Single changes in a minibinder against a DUF885 domain-containing protein

The target is a DUF885 domain-containing protein from Myxococcia, possibly a single domain of it.

Target sequence: MMHLLPQPGEPLRDYRDRILPLAQTAIAPQRARVARMRDDFAALDAHQRAALDGAVQDAARAIQDRVTNGLLSGELRPATFKPMTGVAVARDVLDIVDRGNTRFLSSLTPDQRTRLASHRFDFADYLVFSARWEDALGVRDSAAPR

Starting 90-residue minibinder: MLTPEEELEEKAEALKNFFKFVIEEFIEHGDKKEEFDFEEIKEEMKKLFIRLYESDPQIKKAVSLEEALELFEEYMKEVKEWTEEKLKEA

The two are predicted to dock like this:
Amino acid sequence: MMHLLPQPGEPLRDYRDRILPLAQTAIAPQRARVARMRDDFAALDAHQRAALDGAVQDAARAIQDRVTNGLLSGELRPATFKPMTGVAVARDVLDIVDRGNTRFLSSLTPDQRTRLASHRFDFADYLVFSARWEDALGVRDSAAPR
Amino acid sequence: MLTPEEELEEKAEALKNFFKFVIEEFIEHGDKKEEFDFEEIKEEMKKLFIRLYESDPQIKKAVSLEEALELFEEYMKEVKEWTEEKLKEA
């Protein structure tokens, strides 16, 4: 269990490289569910699809911002970390997800909402597996081309 | 494909692992090894778990809240035992 968590002093790159294959294996069943959700999106018009894509990417960016701000403020630094800070981060992440879900669902007709519910649409799952997390979570302030 | 019950178990396990992570970071890197209130943190984790349970109609349909909370308590007992062992090692 402990080997699944970052070690003190472990470079984030090394942690990612050892955990990512394990996570990819664990999420394979969830990818099939996300793929089925995407099939249900074929009936969305362009405005509704843009609302979905925007809600997903905005939520991912907001989660990255919350974590980054915690690191910069010191509240997530090891020397000053408190367990209740971890709880506060989790709560704030769930609030971000709930807002994204509400924003997306509000763009839909009642029939569309019913259809997504009957196919077990879950915005949190869709966010996890469809967002461009490397754009939201990475230290992408380097001078990369493009 | 996971059943609603299995999805709820995944959520409970995710919170268990998160709780252990939070405690371990505090024990290993926490300033002055100040004491923390396990039950206070657990109560907040319970609120998060209820939010996850309430957010999925299929889980609500398949598992009563009472059954979900029994599952939560089972997972949190493991965290408590793990925490007590971890504190002895520190």

All structures and shifts in binding described here are computed, and none has been confirmed by measurement.

(1) E7D is likely beneficial for binding relative to the starting design. Glu7, in the binder's first helix, forms a salt bridge with target Arg120. The shorter Asp keeps that bridge and also packs against the arginine, while binder Leu52 loses contact with target Leu94. A closer fit to Arg120 may contribute, though these contacts do not settle the cause. The mutant becomes the current lead.

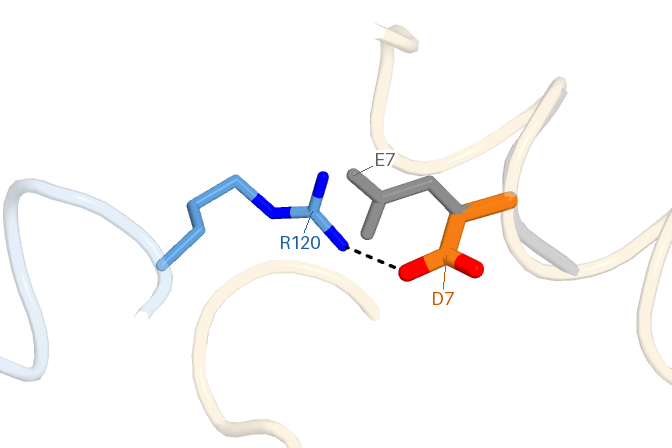
E7D beside target Arg120, with the old binder laid onto the new pose, the old side chain gray, the new one orange and target residues blue. Only one of the repeated predictions is pictured each time, with dashes for its possible hydrogen bonds; some don't hold up in repeat predictions, and the text doesn't count them.

(2) Against the current lead, F18S is predicted to bind far worse. Phe18, in helix 1, rests on target Gly86 and Ala90, whereas Ser makes no stable contact. Such small target residues leave room for a ring, and Ser probably leaves that space unfilled. A new hydrogen bond from binder Glu25 to target His3 does not compensate, and Phe18 is retained.

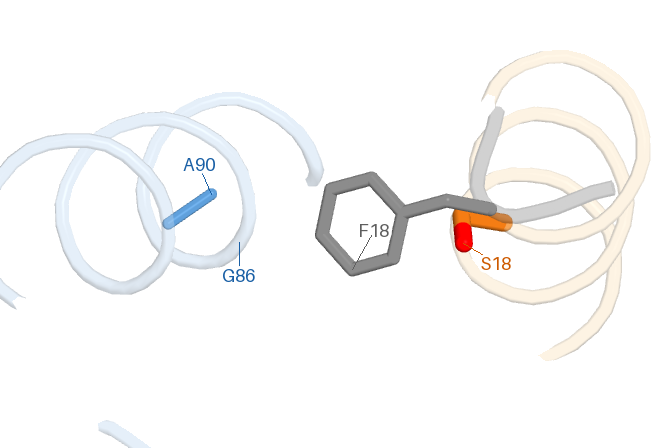
F18S with target Gly86 and Ala90.

(3) The E24R mutant, built from the current lead, is predicted to bind neither more strongly nor more weakly. Glu24 in helix 1 only grazes target Met1, and Arg finds no lasting partner. The position seems too peripheral for a charge reversal to matter, and the change is not kept.

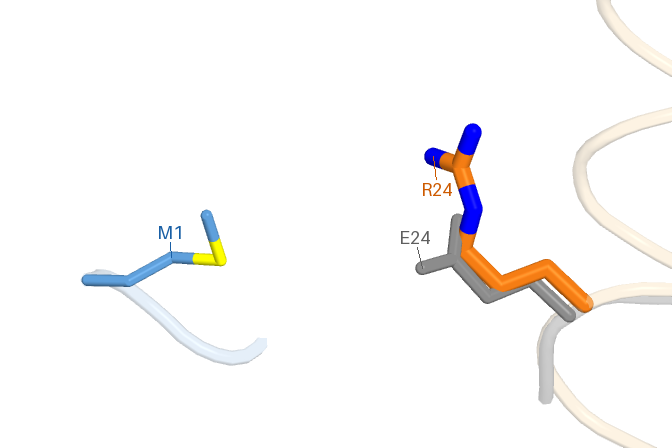
E24R with target Met1.

(4) F18Y is predicted to enhance affinity over the current lead. Tyr preserves the ring's packing on target Gly86 and Ala90 and adds a hydrogen bond to the Gly86 backbone. Binder Pro4 also gains contact with target Arg120. Taken with the Ser result, this suggests that the site needs bulk and rewards a hydroxyl carried at the tip of a ring. The current lead becomes E7D+F18Y.

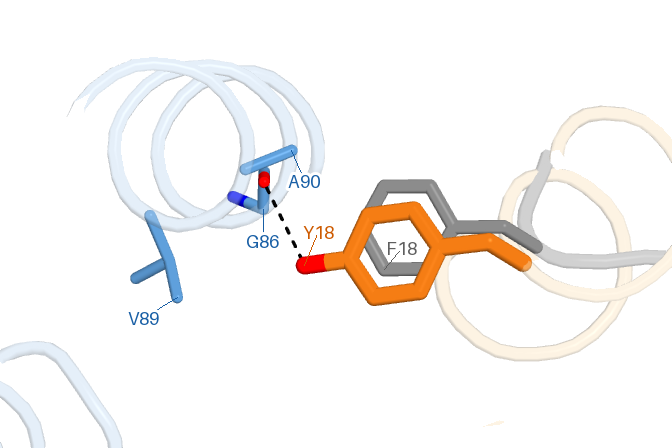
F18Y with target Gly86, Val89 and Ala90.

(5) E25P is likely neutral for binding relative to the current lead. Glu25 in helix 1 lies against target Leu5 and Phe81, while Pro only brushes Leu5. Binder His29 loses target Pro78, but binder Ile23 picks up target Pro83, which may offset the losses. Glu25 stays.

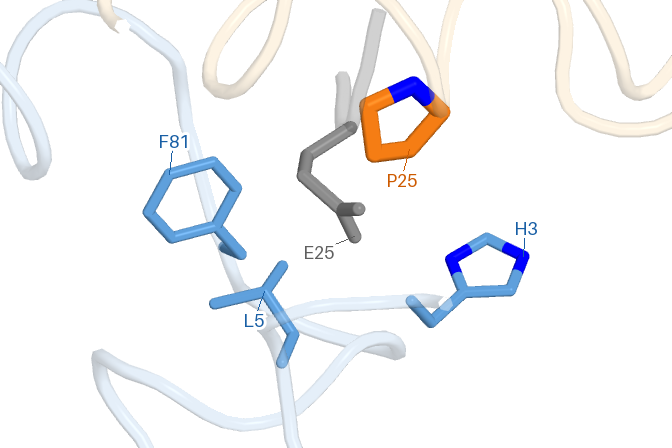
E25P with target His3, Leu5 and Phe81.

(6) E34P and the current lead are computed to be roughly equivalent. Glu34, in the loop after helix 1, has only marginal contact with target Lys82, and Pro has no persistent contact. Binder Pro4 and Glu40 also lose their packing on target Arg120 and Met84, respectively, apparently at little cost. The change is not adopted.

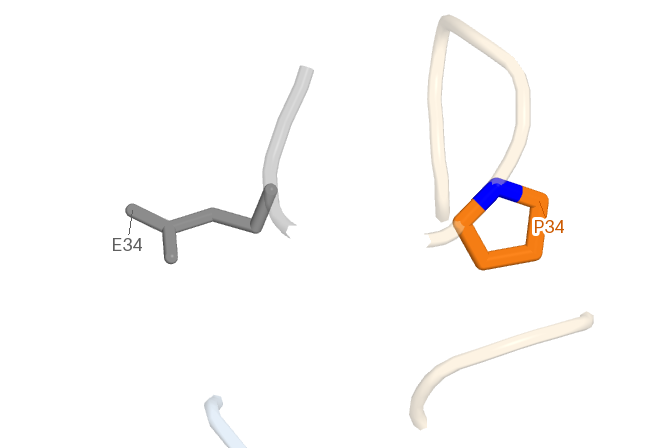
E34P, with the old binder laid onto the new pose and no target residue near enough to draw.

(7) Made on the current lead, D56E gives a binder of about the same predicted strength. Asp56, in the loop between helices 2 and 3, forms a salt bridge with target Arg120, and so does Glu. The loop appears to accommodate either length of acidic side chain. Asp56 is retained.

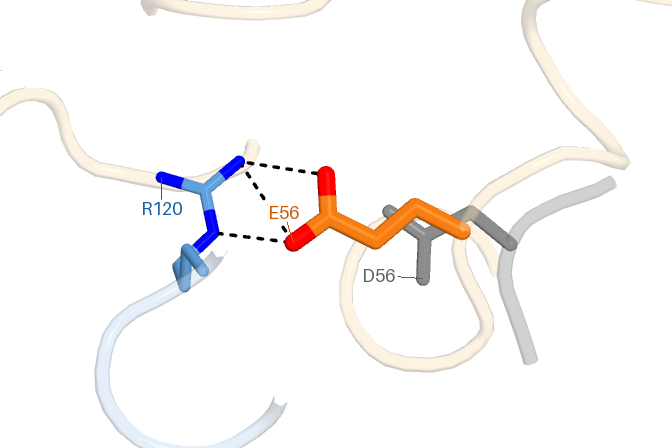
D56E with target Arg120.

(8) M1F is predicted to preserve the affinity of the current lead. The binder's N-terminal Met makes glancing contact with target Arg120, whereas Phe packs against target Arg36. An aromatic ring can lie favorably against arginine, but a contact made from a probably mobile chain end may be worth little. The lead is unchanged.

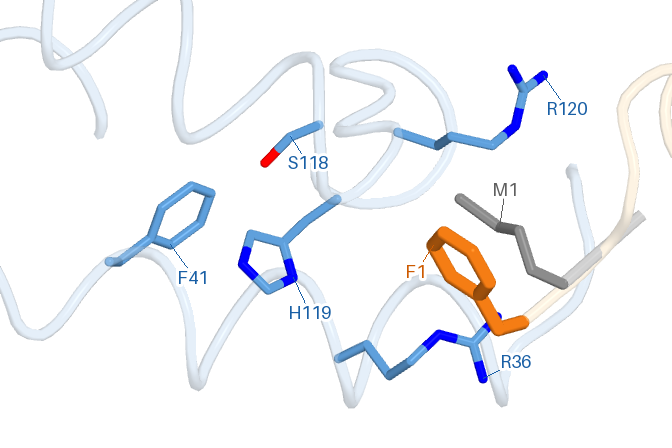
M1F with target Arg36, Phe41, His119 and Arg120.

(9) Relative to the current lead, E25R is likely neutral for binding. Arg keeps the contact of Glu25 with target Phe81 but not that with target Leu5. Binder Pro4 loses target Arg120, and binder Asp7 no longer sits near the like-charged target Asp122. As with Pro, this lead seems not to depend on an acid at position 25. The change is not carried forward.

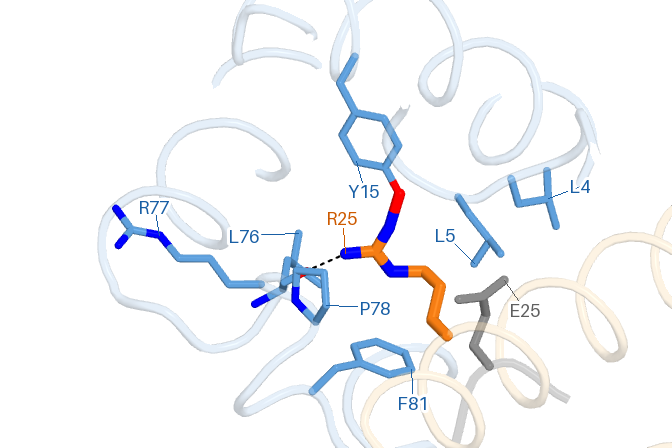
E25R with target Leu4, Leu5, Pro78 and Phe81.

(10) Compared with the current lead, E44R is predicted to be far worse. Glu44, in helix 2, packs against target Met84 and Val87. The mutant cannot be placed on the target with confidence, so its contacts are unknown. A longer, positive side chain might crowd this patch or be repelled by nearby target Arg91, but both explanations are conjecture. Glu44 is retained.

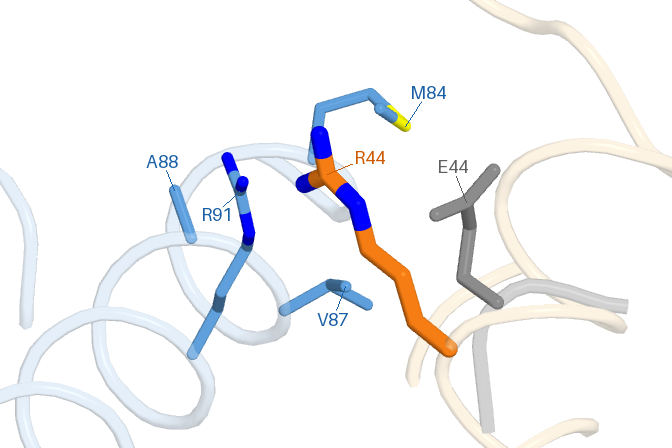
E44R with target Met84, Val87, Ala88 and Arg91.

(11) The M1Q mutant of the current lead is expected to be neither stronger nor weaker as a binder. Gln gives up the faint contact of binder Met1 with target Arg120, and binder Gln58 also loses that arginine. With both an aromatic and a polar replacement tolerated, the first residue appears to contribute little. Met1 stays.

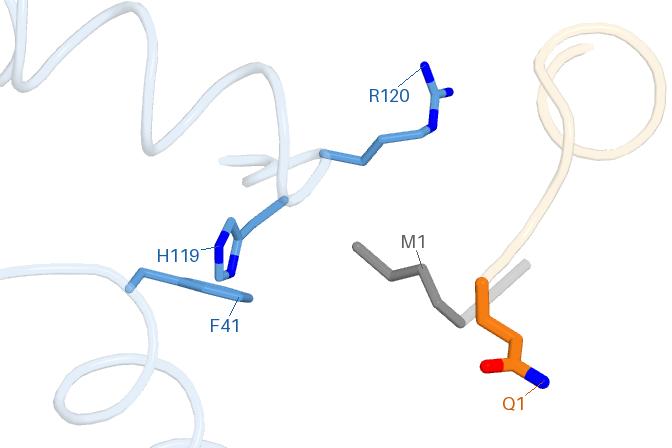
M1Q with target Phe41, His119 and Arg120.

(12) Q58Y is computed to leave the affinity of the current lead essentially intact. Gln58, in helix 3, packs against target Arg120, and Tyr does the same without reaching a new partner. Binder Pro4 loses Arg120, while binder Asp7 is relieved of its proximity to target Asp122. The larger ring seems to add nothing overall and is not kept.

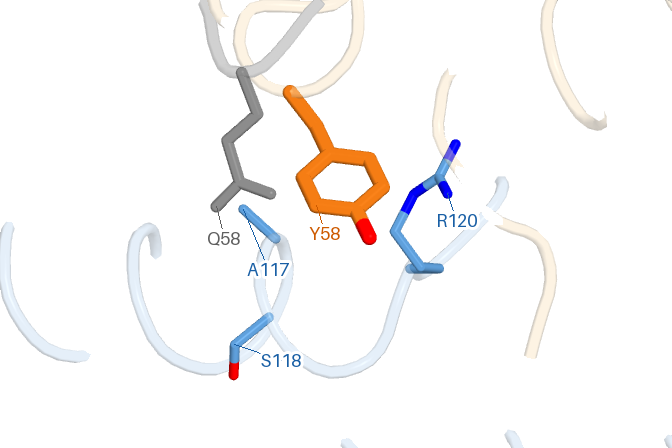
Q58Y with target Ala117, Ser118 and Arg120.

(13) D7W is likely neutral for binding compared with the current lead. Asp7 packs and forms a salt bridge with target Arg120, but also lies near the negative target Asp122. Trp exchanges these charge interactions for packing on target Arg33, Arg120 and Asp122. Elsewhere, binder Glu28 gains target Met1, and binder Pro4 and Gln58 lose Arg120. Broader packing and the removal of repulsion may balance the lost bridge. Asp7 is retained.

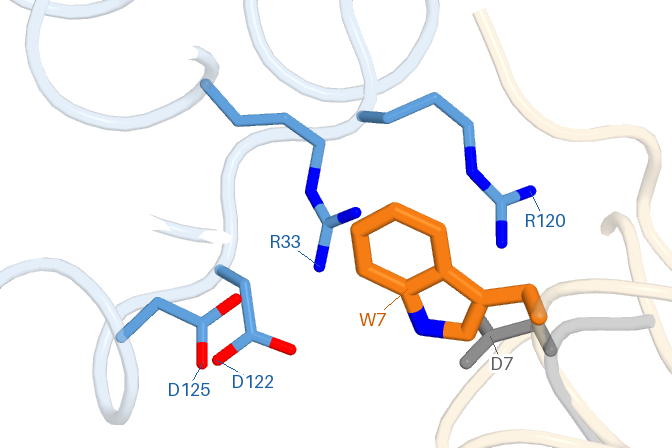
D7W with target Arg33, Arg120, Asp122 and Asp125.

(14) Against the current lead, L2Y is predicted to be about equivalent. Leu2, in the binder's N-terminal loop, makes a backbone hydrogen bond to target Arg120. With Tyr only a slight contact remains, and binder Pro4 also loses its packing there. The hydrogen bond appears dispensable in this lead, which is left as it is.

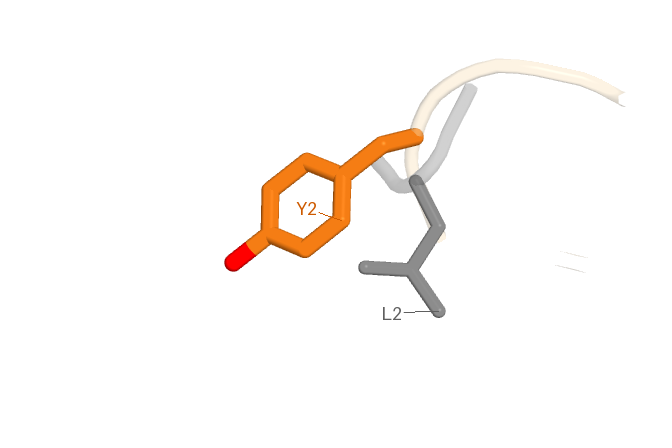
L2Y, with no target residue near enough to draw.

(15) Built from the current lead, the L2Q mutant is predicted to bind about as strongly. It too lacks the backbone hydrogen bond to target Arg120, and Gln only skims target Arg33 and Arg120. This supports the inference that the binder's N-terminus is a minor part of the interface. Leu2 stays.

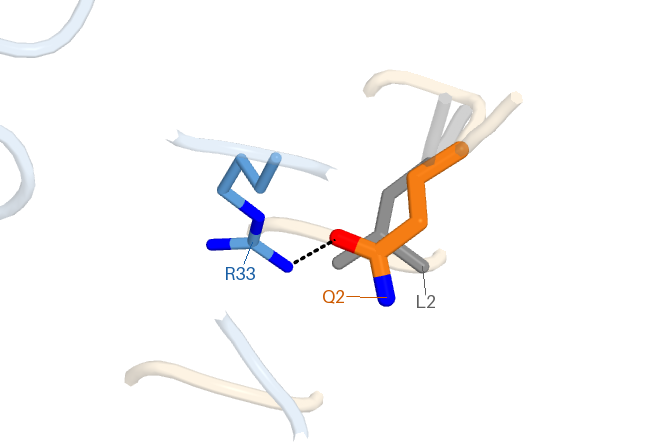
L2Q with target Arg33.

(16) F26I is predicted to lower affinity sharply from that of the current lead. Phe26, in helix 1, packs on target Pro83. Ile still reaches the proline, but the binder shifts on the target, and binder Val22 and Gln58 lose target Phe81 and Arg120, respectively. A flat aromatic face stacks well on proline, and the smaller, branched Ile probably cannot hold the same binding geometry. Phe26 is retained.

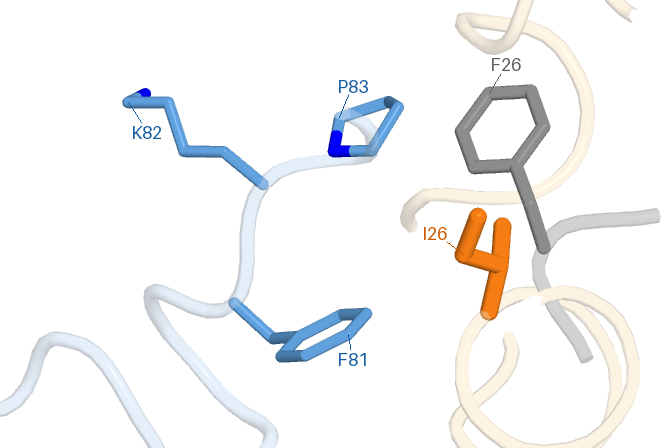
F26I with target Phe81, Lys82 and Pro83.

(17) D7S is likely neutral for binding relative to the current lead. Ser replaces the salt bridge to target Arg120 with a hydrogen bond and removes the like-charge pairing with target Asp122, while binder Pro4 loses Arg120. Since Ser and Trp both match Asp, a negative charge seems unnecessary here, and the contacts do not fully explain the advantage of Asp over Glu. Asp7 stays.

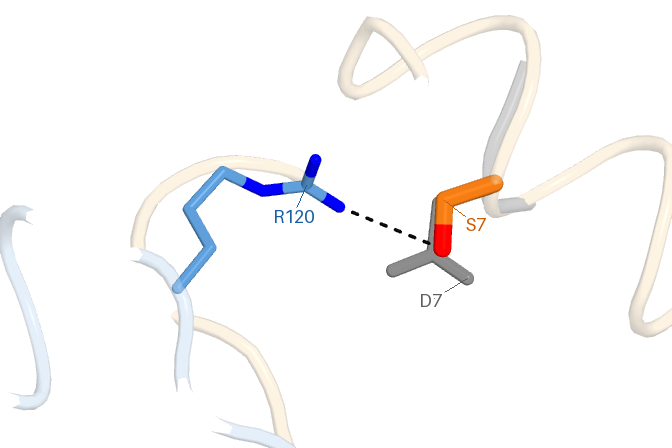
D7S with target Arg120.

(18) Compared with the current lead, F21M is predicted to bind better. Phe21, in helix 1, packs on target Leu4 and Leu5, whereas Met keeps only Leu4. The gains lie elsewhere: binder Tyr18 reaches target Leu4, binder Leu2 packs on target Pro29, and binder Asp7 hydrogen-bonds to target Gln30 and is no longer close to target Asp122. The slimmer, flexible Met may let helix 1 settle more favorably against the target. The current lead becomes E7D+F18Y+F21M.

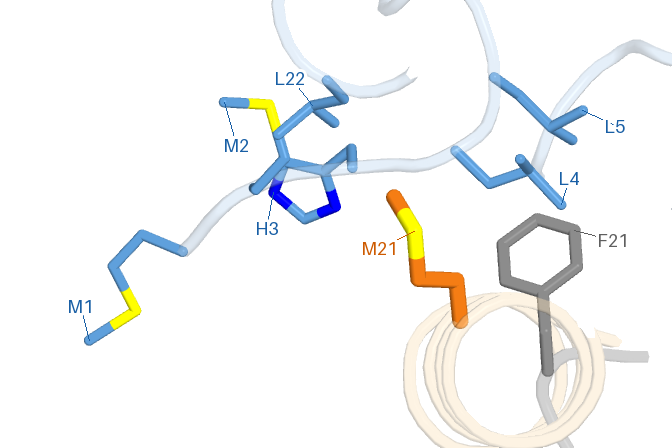
F21M with target Met1, Met2, His3, Leu4, Leu5 and Leu22.

(19) The E25T mutant, built from the current lead, is predicted to be the weaker binder. In this lead, Glu25 hydrogen-bonds to the backbone of target Leu4 and Leu5 and to target Gln7. Thr keeps the packing on target Leu5 and Phe81 but makes none of these bonds, and the three contacts gained with F21M also disappear. Pro and Arg are tolerated in the earlier lead, where Glu25 lacks these bonds, so its importance probably depends on the Met21 background. Glu25 is retained.

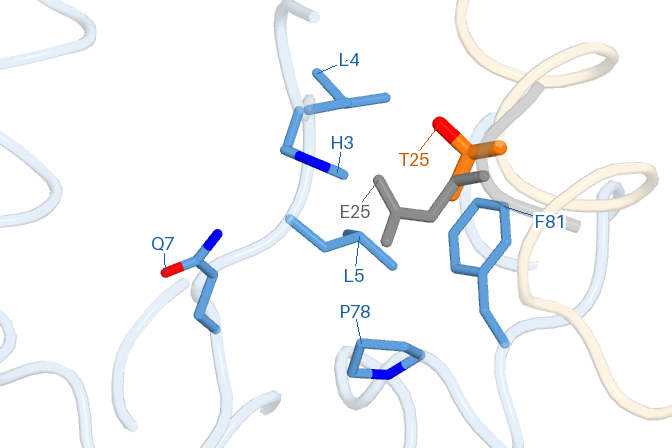
E25T with target His3, Leu4, Leu5, Gln7, Pro78 and Phe81.

The best design overall is E7D+F18Y+F21M. It is predicted to bind far better than the starting design, and its interface is modelled with confidence.

Final sequence: MLTPEEDLEEKAEALKNYFKMVIEEFIEHGDKKEEFDFEEIKEEMKKLFIRLYESDPQIKKAVSLEEALELFEEYMKEVKEWTEEKLKEA

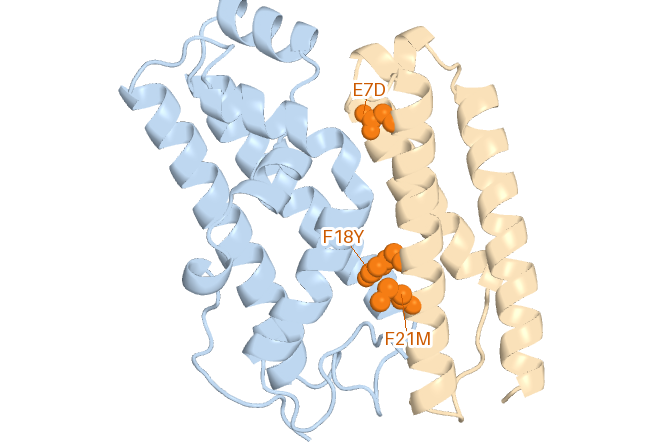
The final complex, with the target pale blue, the binder pale orange and the side chains that differ from the start shown as orange spheres.

The predictions favor a binder that covers the largely nonpolar target surface from Phe81 to Ala90. They prefer Tyr at binder position 18, lying over target Gly86 and Ala90 and hydrogen-bonding to the backbone, and the ring of binder Phe26 against target Phe81 and Pro83. Binder Glu44 is best kept against target Met84 and Val87. At the target's N-terminal segment, they favor a flexible hydrophobic Met at binder position 21, paired with Glu25 to reach the backbone of target Leu4 and Leu5.

Around this core, binder Leu48, Arg51 and Leu52 pack on target Leu94, and Arg51 forms salt bridges with target Asp95 and Asp98, although these binder positions are untested. Near target Arg120, Asp is favored over Glu at binder position 7, but Ser and Trp serve about equally well. Binder positions 1, 2, 24, 34, 56 and 58 tolerate the changes tried without predicted gain. The predictions argue most strongly against a small residue at binder position 18, Ile in place of the ring at 26 and Arg at 44, and they also disfavor Thr at 25 once Met21 is present.